Substitutions in a nanobody modelled against an archaeal acylphosphatase

The target is an acylphosphatase from Archaea: MKKAIRLFIQGTVQGIFFRQFIKEHAEKNKVAGFLRNLEDGRVEIFLEGNTENVDAMAAVCRRGPSHSNIRNVEEKPERLQDFKEFKIFNF

The starting binder is a nanobody (VHH), numbered sequentially along its chain: EVQLLESGGGEVQPGGSLRLSCAASGFTISSYVMSWYRQAPGKQREWVSTITEGGGTYYAESVKGRFTISRDNAKNTLYLQMSSLRAEDTAVYYCAKVEYNPYKGLFDVSSWGQGTLVTVKP

Structure prediction before any mutation:
């Protein structure tokens, strides 16, 4: 069973350490999608894969690496997009 | 030598349509992530849309449902079909080749086109 979700995260989240942390865990959890920085200081993360893997990855995103300050996480359900890998874009 | 040449810009009335083209040379367009960006006067350049090697497409929220990114691999050309244009879409539009940058750990623009101006008259 596959699912897709979109997360919007507020905090100290736009540094290279945060995005590398997310990319590594997305790969370990076999989750596809993307991460991009938003102009308002949040990050947007799209996660797609097997339901249990997406749920595990969402928990990782809410926790963040040990030096991150996560102030808020908004989660929205999404339609499957059939992403094949997890990419980080610089917008 | 990598080159990106945009065309198709011009003046249009609100609600109108334009198709932008980006002719690529020096590389095979289907082997790379390709994007459209835009820059309004006095503003920062902003991302508009991306198409991946595998054909997946992404859109900025402000253009979703109105713009369509596509490519013609035989012509080595990237397109942006714009419809329902608004004054806020007025900008110089740039074609971009996107590559993985291992030093930054992300996909980043490696080459820019010169831009094509789109003006949506009030």
């Amino acid at each position: 069973m596959k699912k897709a979700i979109r997360l919007f995260i507020q905090g100290t989240v736009q540094g290279i350490f945060f995005r590398q942390f997310i990319k590594e865990h997305a790969e370990k959890n076999k989750v596809a999608g993307f991460l991009r920085n938003l102009e308002d200081g949040r990050v947007e993360i799209f996660l797609e894969g097997n339901t249990e893997n997406v749920d595990a990855m969402a928990a990782v995103c809410r926790r963040g690496p040990s030096h991150s300050n996560i102030r808020n996480v908004e989660e929205k359900p999404e339609r499957l997009q059939d992403f094949k890998e997890f990419k980080i874009f610089n917008f | 030598e990598v080159q990106l040449l945009e065309s198709g810009g011009g003046e249009v009335q609100p609600g109108g349509s334009l198709r932008l083209s980006c002719a690529a040379s020096g590389f095979t367009i289907s082997s790379y992530v390709m994007s459209w960006y835009r820059q309004a006067p006095g503003k920062q350049r902003e991302w508009v849309s991306t198409i991946t090697e595998g054909g997946g497409t992404y859109y900025a929220e402000s253009v979703k449902g109105r713009f369509t990114i596509s490519r013609d691999n035989a012509k080595n050309t990237l397109y942006l079909q714009m419809s329902s244009l608004r004054a806020e879409d007025t900008a110089v539009y740039y074609c971009a080749k996107v590559e993985y940058n291992p030093y930054k750990g992300l996909f980043d623009v490696s080459s820019w086109g010169q831009g094509t101006l789109v003006t949506v008259k009030p």

All structures and effects described here come from a model that predicts the complex and rates its interface, and none is measured.

The first variant, L106Q in CDR3, gives a predicted loss against the starting design, which serves as the template until a variant improves on it. Binder Leu106 rests against target Arg19, Ile88 and Asn90, whereas the glutamine variant cannot be placed reliably. A polar amide probably substitutes poorly for leucine beside the hydrocarbon side chain of Ile88.

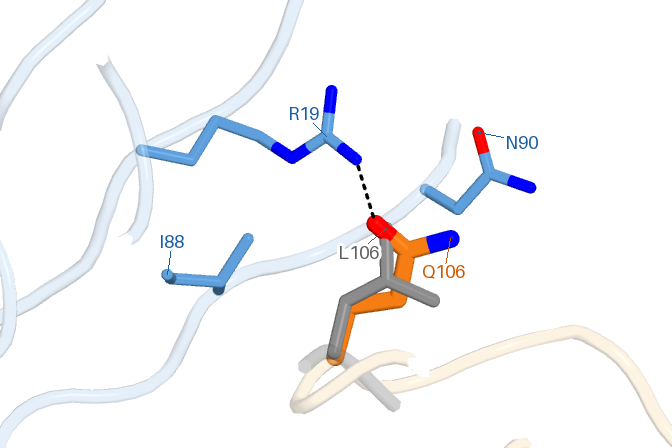
L106Q is shown with target Arg19, Ile88 and Asn90, with the old side chain in gray, the new one in orange and target residues in blue. The close-ups each come from a single predicted structure, whose polar contacts are dashed; the text counts only contacts that most of the models share.

E53I, in CDR2, also produces a predicted loss. Binder Glu53 forms a salt bridge with target Lys87, although it lies near the like charge of target Glu85. Isoleucine can take part in neither interaction, and the binding mode becomes uncertain. The cost may come from the missing bridge or from placing a hydrophobic group among charges.

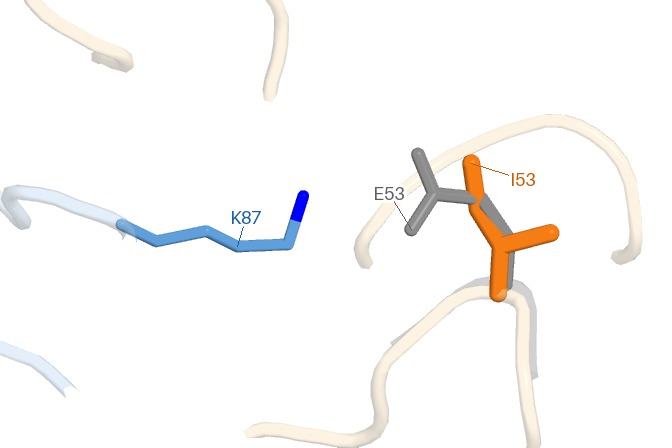
E53I is overlaid on the template's pose beside target Lys87.

Combining CDR2 and CDR3 substitutions in E53R+K104R+G105N leads to a predicted loss. In the template, Lys104 only grazes target Ile16 and Arg19, and Gly105 makes a backbone hydrogen bond to target Gln20. Arginine at binder position 53 could repel target Lys87, and replacing glycine could strain the loop, but the variant has no dependable structure and the effects cannot be separated.

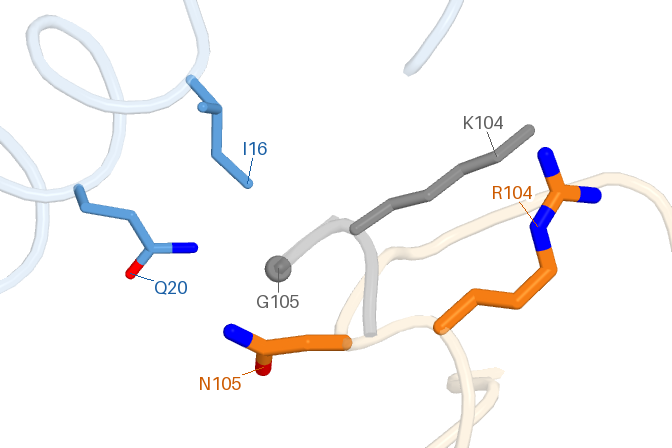
K104R+G105N is superimposed on the template's pose, with target Ile16 and Gln20.

In CDR1, V33F results in a predicted loss. Binder Val33 sits against target Lys87 and Phe89, and with phenylalanine the model settles on no clear arrangement. An aromatic ring might seem a good partner for Phe89, but the space is probably too small for one.

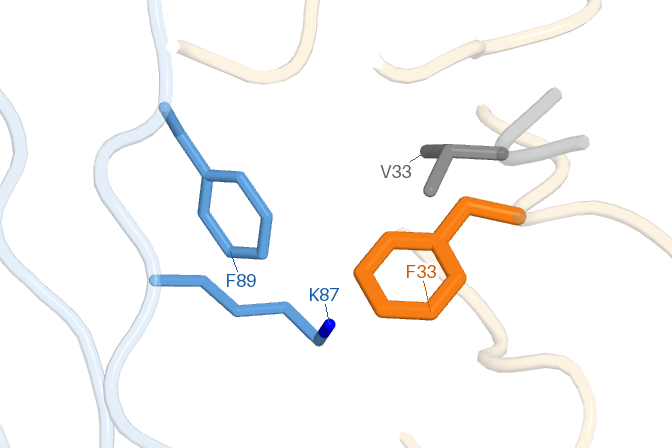
V33F appears with target Lys87 and Phe89.

V33P, at the same position, leaves the prediction essentially unchanged. Proline keeps the contact with target Phe89 and gives up the one with Lys87. Together with the phenylalanine result, this suggests that a compact nonpolar residue is sufficient here. The template retains valine.

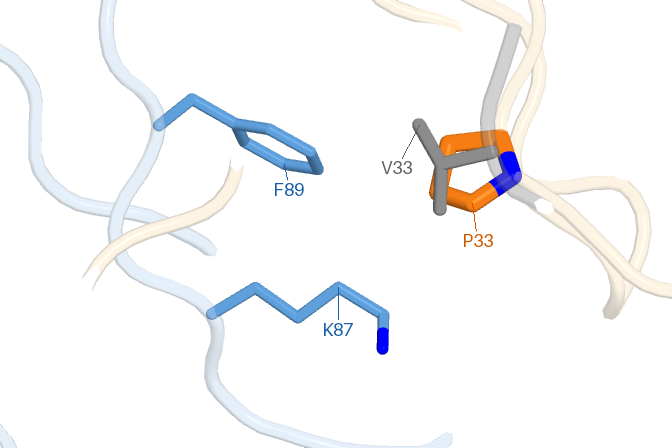
V33P is drawn next to target Lys87 and Phe89.

The CDR3 substitution F107Q is about neutral and is not carried forward. Binder Phe107 lies against target Lys87 and Phe89, while its backbone hydrogen-bonds to the backbone of Ile88 and Asn90. Glutamine preserves all of this and adds packing against Ile88. The main-chain pairing, which does not require a ring, may therefore matter more than aromatic character.

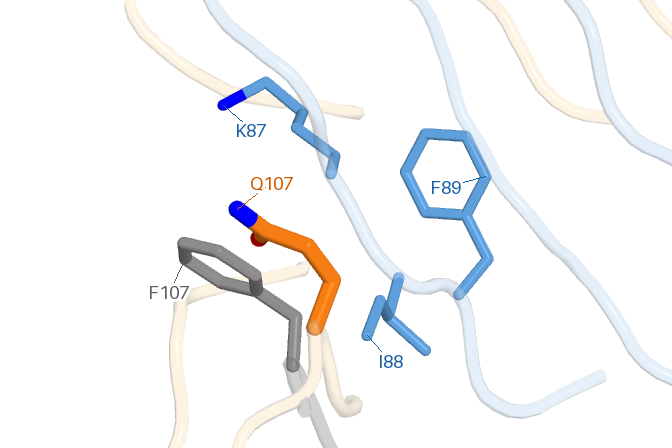
F107Q is shown alongside target Lys87, Ile88 and Phe89.

A predicted loss follows from E53R+K104Q+L106W. The variant reverses the charge that pairs with target Lys87, neutralizes a lysine at the edge of the interface and puts a large indole where leucine meets target Ile88 and Asn90. No trustworthy complex emerges, so repulsion and crowding are both plausible and neither is established.

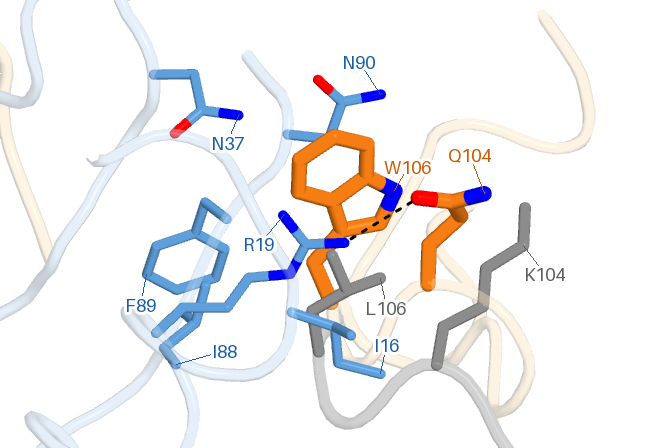
K104Q+L106W is shown among target Ile16, Arg19, Asn37, Ile88, Phe89 and Asn90.

Y58K, in CDR2, registers a predicted loss. In this template, the ring of Tyr58 contacts target Phe83 and Phe89. The lysine variant has no well-defined placement, and a flexible, positively charged side chain is presumably a poor match for this aromatic surface.

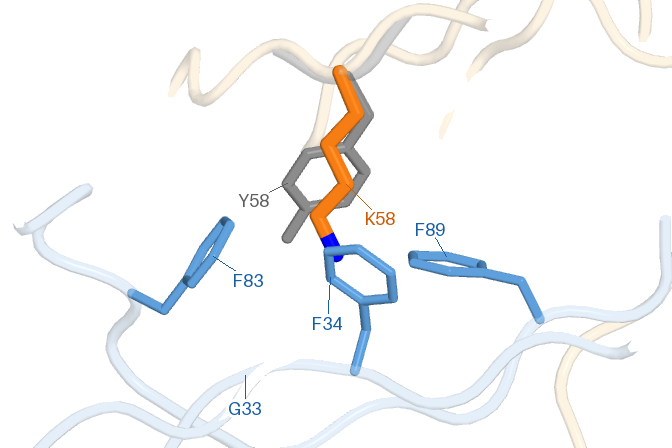
Y58K is laid onto the template's pose near target Gly33, Phe34, Phe83 and Phe89.

G56A, also in CDR2, yields a large predicted gain and becomes the template. Binder Gly56 has no consistent target contact, whereas alanine packs against target Gln81 and Phe83. The methyl group probably fills a small gap and may also stiffen the loop. Other contacts shift as well: binder Glu61 gains a salt bridge to target Arg6, and binder Tyr58 now faces target Arg6, Phe34, Glu44 and Phe46. Some of the gain may thus reflect a wider adjustment of the interface.

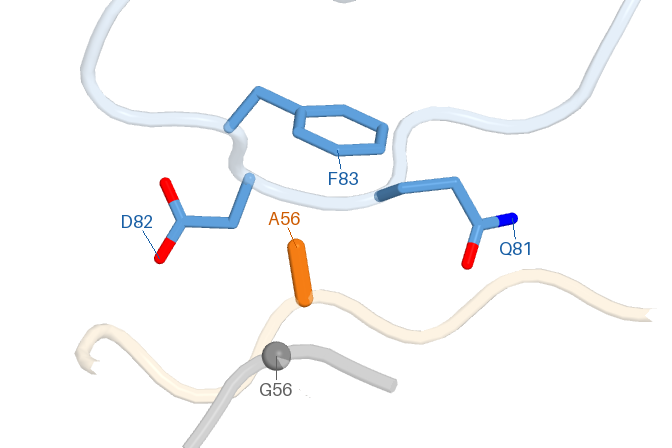
G56A appears with target Gln81, Asp82 and Phe83.

On the Ala56 template, L106Y causes a large predicted loss. Leucine and tyrosine both contact target Ile88 and Asn90, so the contacts do not explain the difference. One possibility, consistent with L106Q, is that this CDR3 site prefers a branched aliphatic side chain to a polar or bulkier one.

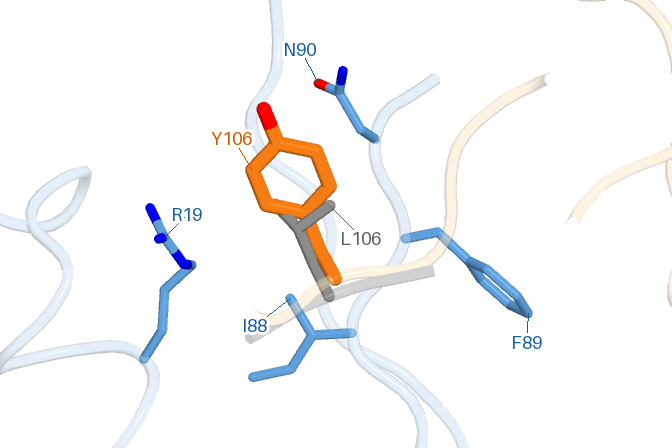
L106Y is drawn with target Arg19, Ile88, Phe89 and Asn90.

T50R+E53Q+K104D, spanning CDR2 and CDR3, gives a large predicted loss. In the template, Thr50 touches target Phe91, Glu53 pairs with target Lys87, and Lys104 now makes a backbone hydrogen bond to target Arg19. The variant's position on the target is unresolved. Arginine beside a hydrophobic ring could be costly, but all three substitutions alter charge and none is tested alone.

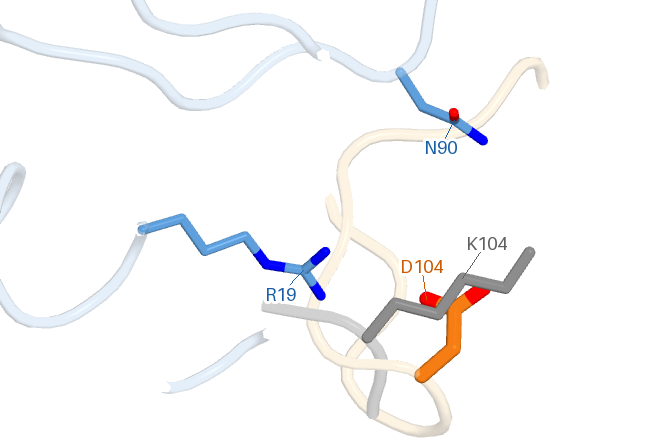
K104D is overlaid on the template's pose with target Arg19 and Asn90.

Changing consecutive CDR3 residues with G105S+L106F+F107Y also brings a large predicted loss. Binder Gly105 only brushes target Gln20 and Ile88, but Leu106 and Phe107 lie along the target strand from Lys87 to Asn90. Each substitution adds bulk, which may disturb the backbone pairing, although the modelled complex is too uncertain to show this.

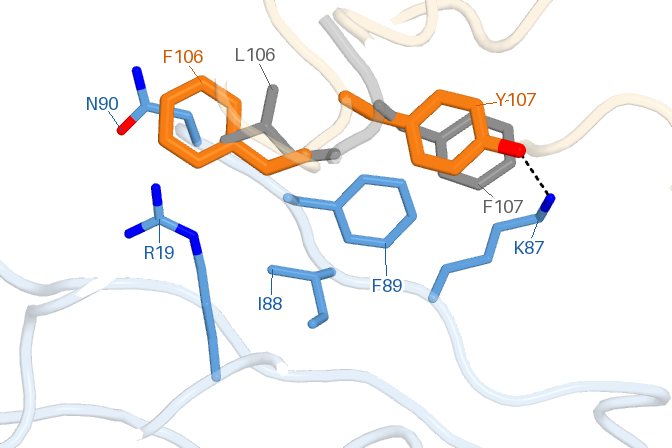
L106F+F107Y is shown with target Arg19, Lys87, Ile88, Phe89 and Asn90.

For D108L, further along CDR3, the outcome is a large predicted loss. Binder Asp108 both touches and hydrogen-bonds to target Asn90. The leucine variant cannot be positioned with confidence, possibly because its side chain offers the asparagine amide no polar partner.

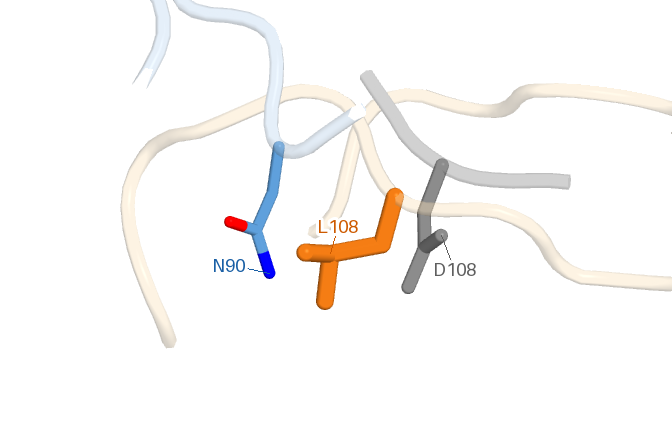
D108L appears beside target Asn90.

D108Q likewise shows a large predicted loss. Glutamine can form hydrogen bonds, yet it too leaves the binder without a reliable fit. Polarity alone therefore seems insufficient, and the contact with target Asn90 may depend on the shorter reach of aspartate, its negative charge or both.

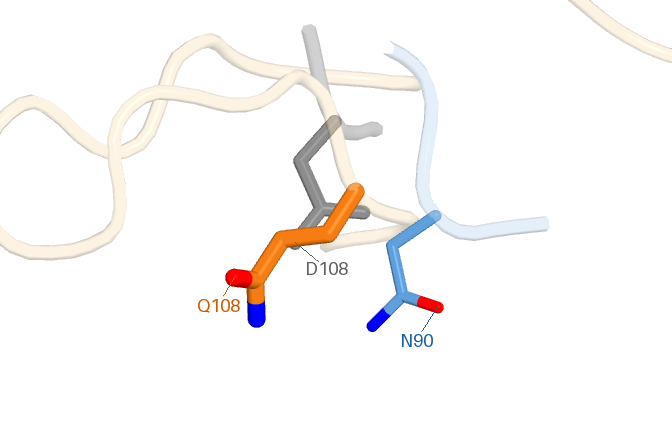
D108Q is drawn next to target Asn90.

Y58N, in CDR2, produces a predicted gain and joins Ala56 in the template. Binder Tyr58 hydrogen-bonds to target Arg6 and Glu44 and lies against Phe34, Glu44 and Phe46. Asparagine keeps only the bond to Arg6 and the contact with Phe34, and the salt bridge from binder Glu61 to Arg6 disappears. These reduced contacts do not account for the gain. A small neutral amide may simply fit more easily than tyrosine, without the charge that lysine introduces on the earlier template.

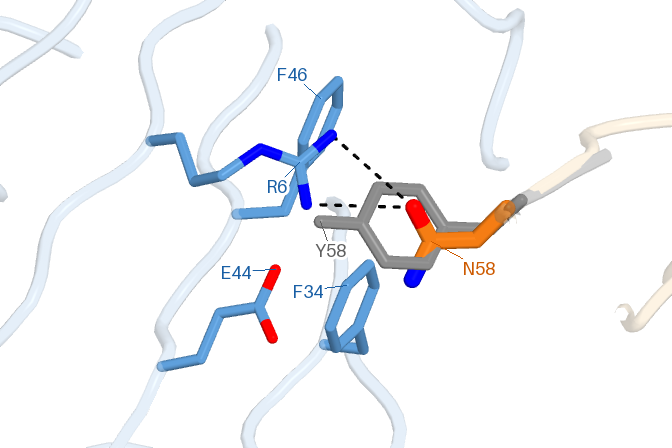
Y58N is shown with target Arg6, Phe34, Glu44 and Phe46.

Against this template, the CDR2 substitution T52D gives a predicted loss. Binder Thr52 packs against target Phe83, whereas aspartate makes only glancing contact with Phe83 and Lys87. A carboxylate is probably unsuited to the aromatic surface, and a new salt bridge between binder Lys64 and target Glu78 does not compensate.

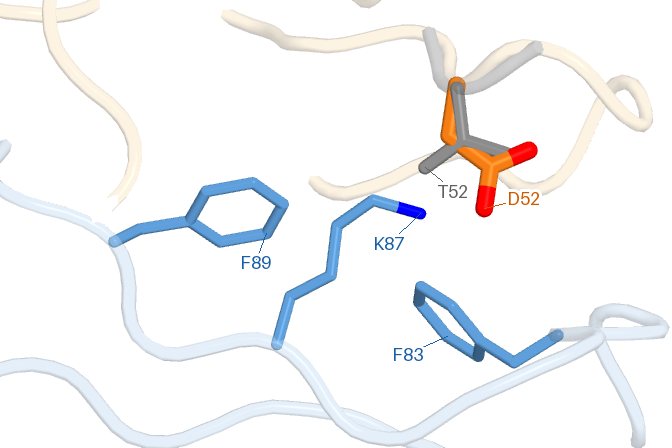
T52D appears with target Phe83, Lys87 and Phe89.

S35M+T50F+E53T, across CDR1 and CDR2, brings a predicted gain, and all three substitutions enter the template. Binder Met35 packs against target Phe91, which serine scarcely reaches. Binder Phe50 extends the contact at its position from Phe91 alone to target Phe34, Phe83, Phe89 and Phe91. Binder Thr53 has no persistent contact, losing both the bridge to target Lys87 and the proximity to Glu85. Contacts of binder Val33 with target Lys87 and binder Trp47 with target Arg36 also lapse. Better coverage of the phenylalanine cluster is a reasonable explanation, but no substitution can be credited individually.

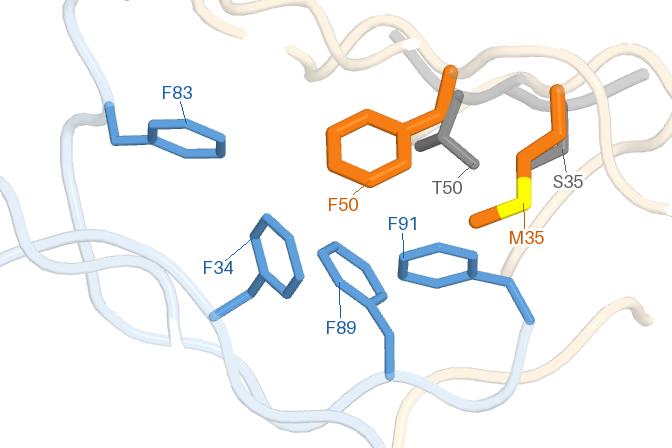
S35M+T50F is shown among target Phe34, Phe83, Phe89 and Phe91.

T52L, in CDR2 of the resulting template, leads to a large predicted loss. Leucine keeps threonine's contact with target Phe83 and adds Phe89, and binder Lys64 again pairs with target Glu78, so the contacts offer no evident cause. Since aspartate also fares worse, the position may favor the compact, beta-branched shape of threonine.

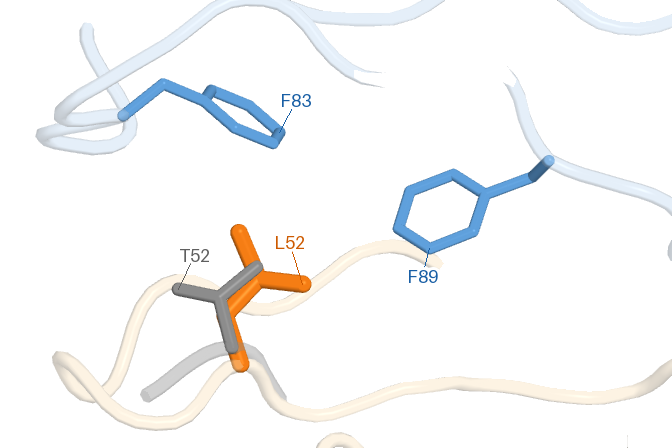
T52L is drawn with target Phe83 and Phe89.

The best design overall carries S35M+T50F+E53T+G56A+Y58N, with a confidently modelled interface and a large predicted gain over the start: EVQLLESGGGEVQPGGSLRLSCAASGFTISSYVMMWYRQAPGKQREWVSFITTGGATNYAESVKGRFTISRDNAKNTLYLQMSSLRAEDTAVYYCAKVEYNPYKGLFDVSSWGQGTLVTVKP

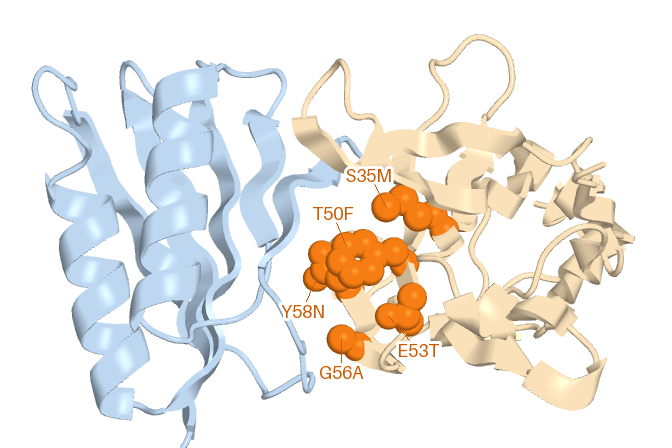
The whole final complex is shown with the target in pale blue, the binder in pale orange and the side chains of S35M+T50F+E53T+G56A+Y58N as orange spheres.

The predictions favor a binder that covers the target's aromatic patch of Phe34, Phe83, Phe89 and Phe91 with closely fitting, largely nonpolar side chains. Binder Phe50 reaches across this patch, accompanied by Val33, Met35, framework Trp47 and Thr52. Small residues are preferred at its margin: alanine at binder position 56 against target Gln81 and Phe83, asparagine at 58 for a hydrogen bond to target Arg6, and valine or proline at 33. The salt bridge from position 53 appears dispensable, at least when threonine arrives together with Met35 and Phe50.

They also favor a CDR3 that pairs with the target strand from Lys87 to Asn90. Binder position 107 supplies the backbone hydrogen bonds and accepts phenylalanine or glutamine on the starting template. Its neighbors are more selective, with leucine preferred at 106 against target Ile88 and Asn90, and aspartate at 108 for the hydrogen bond to Asn90. Binder Lys104 adds a backbone hydrogen bond to target Arg19.

The predictions weigh against a large ring at binder position 33, aspartate or leucine at 52, isoleucine at 53, lysine at 58, glutamine or tyrosine at 106, and leucine or glutamine at 108. On this surface, side chains of suitable size and shape appear to do more for predicted binding than additional contacts or peripheral salt bridges alone.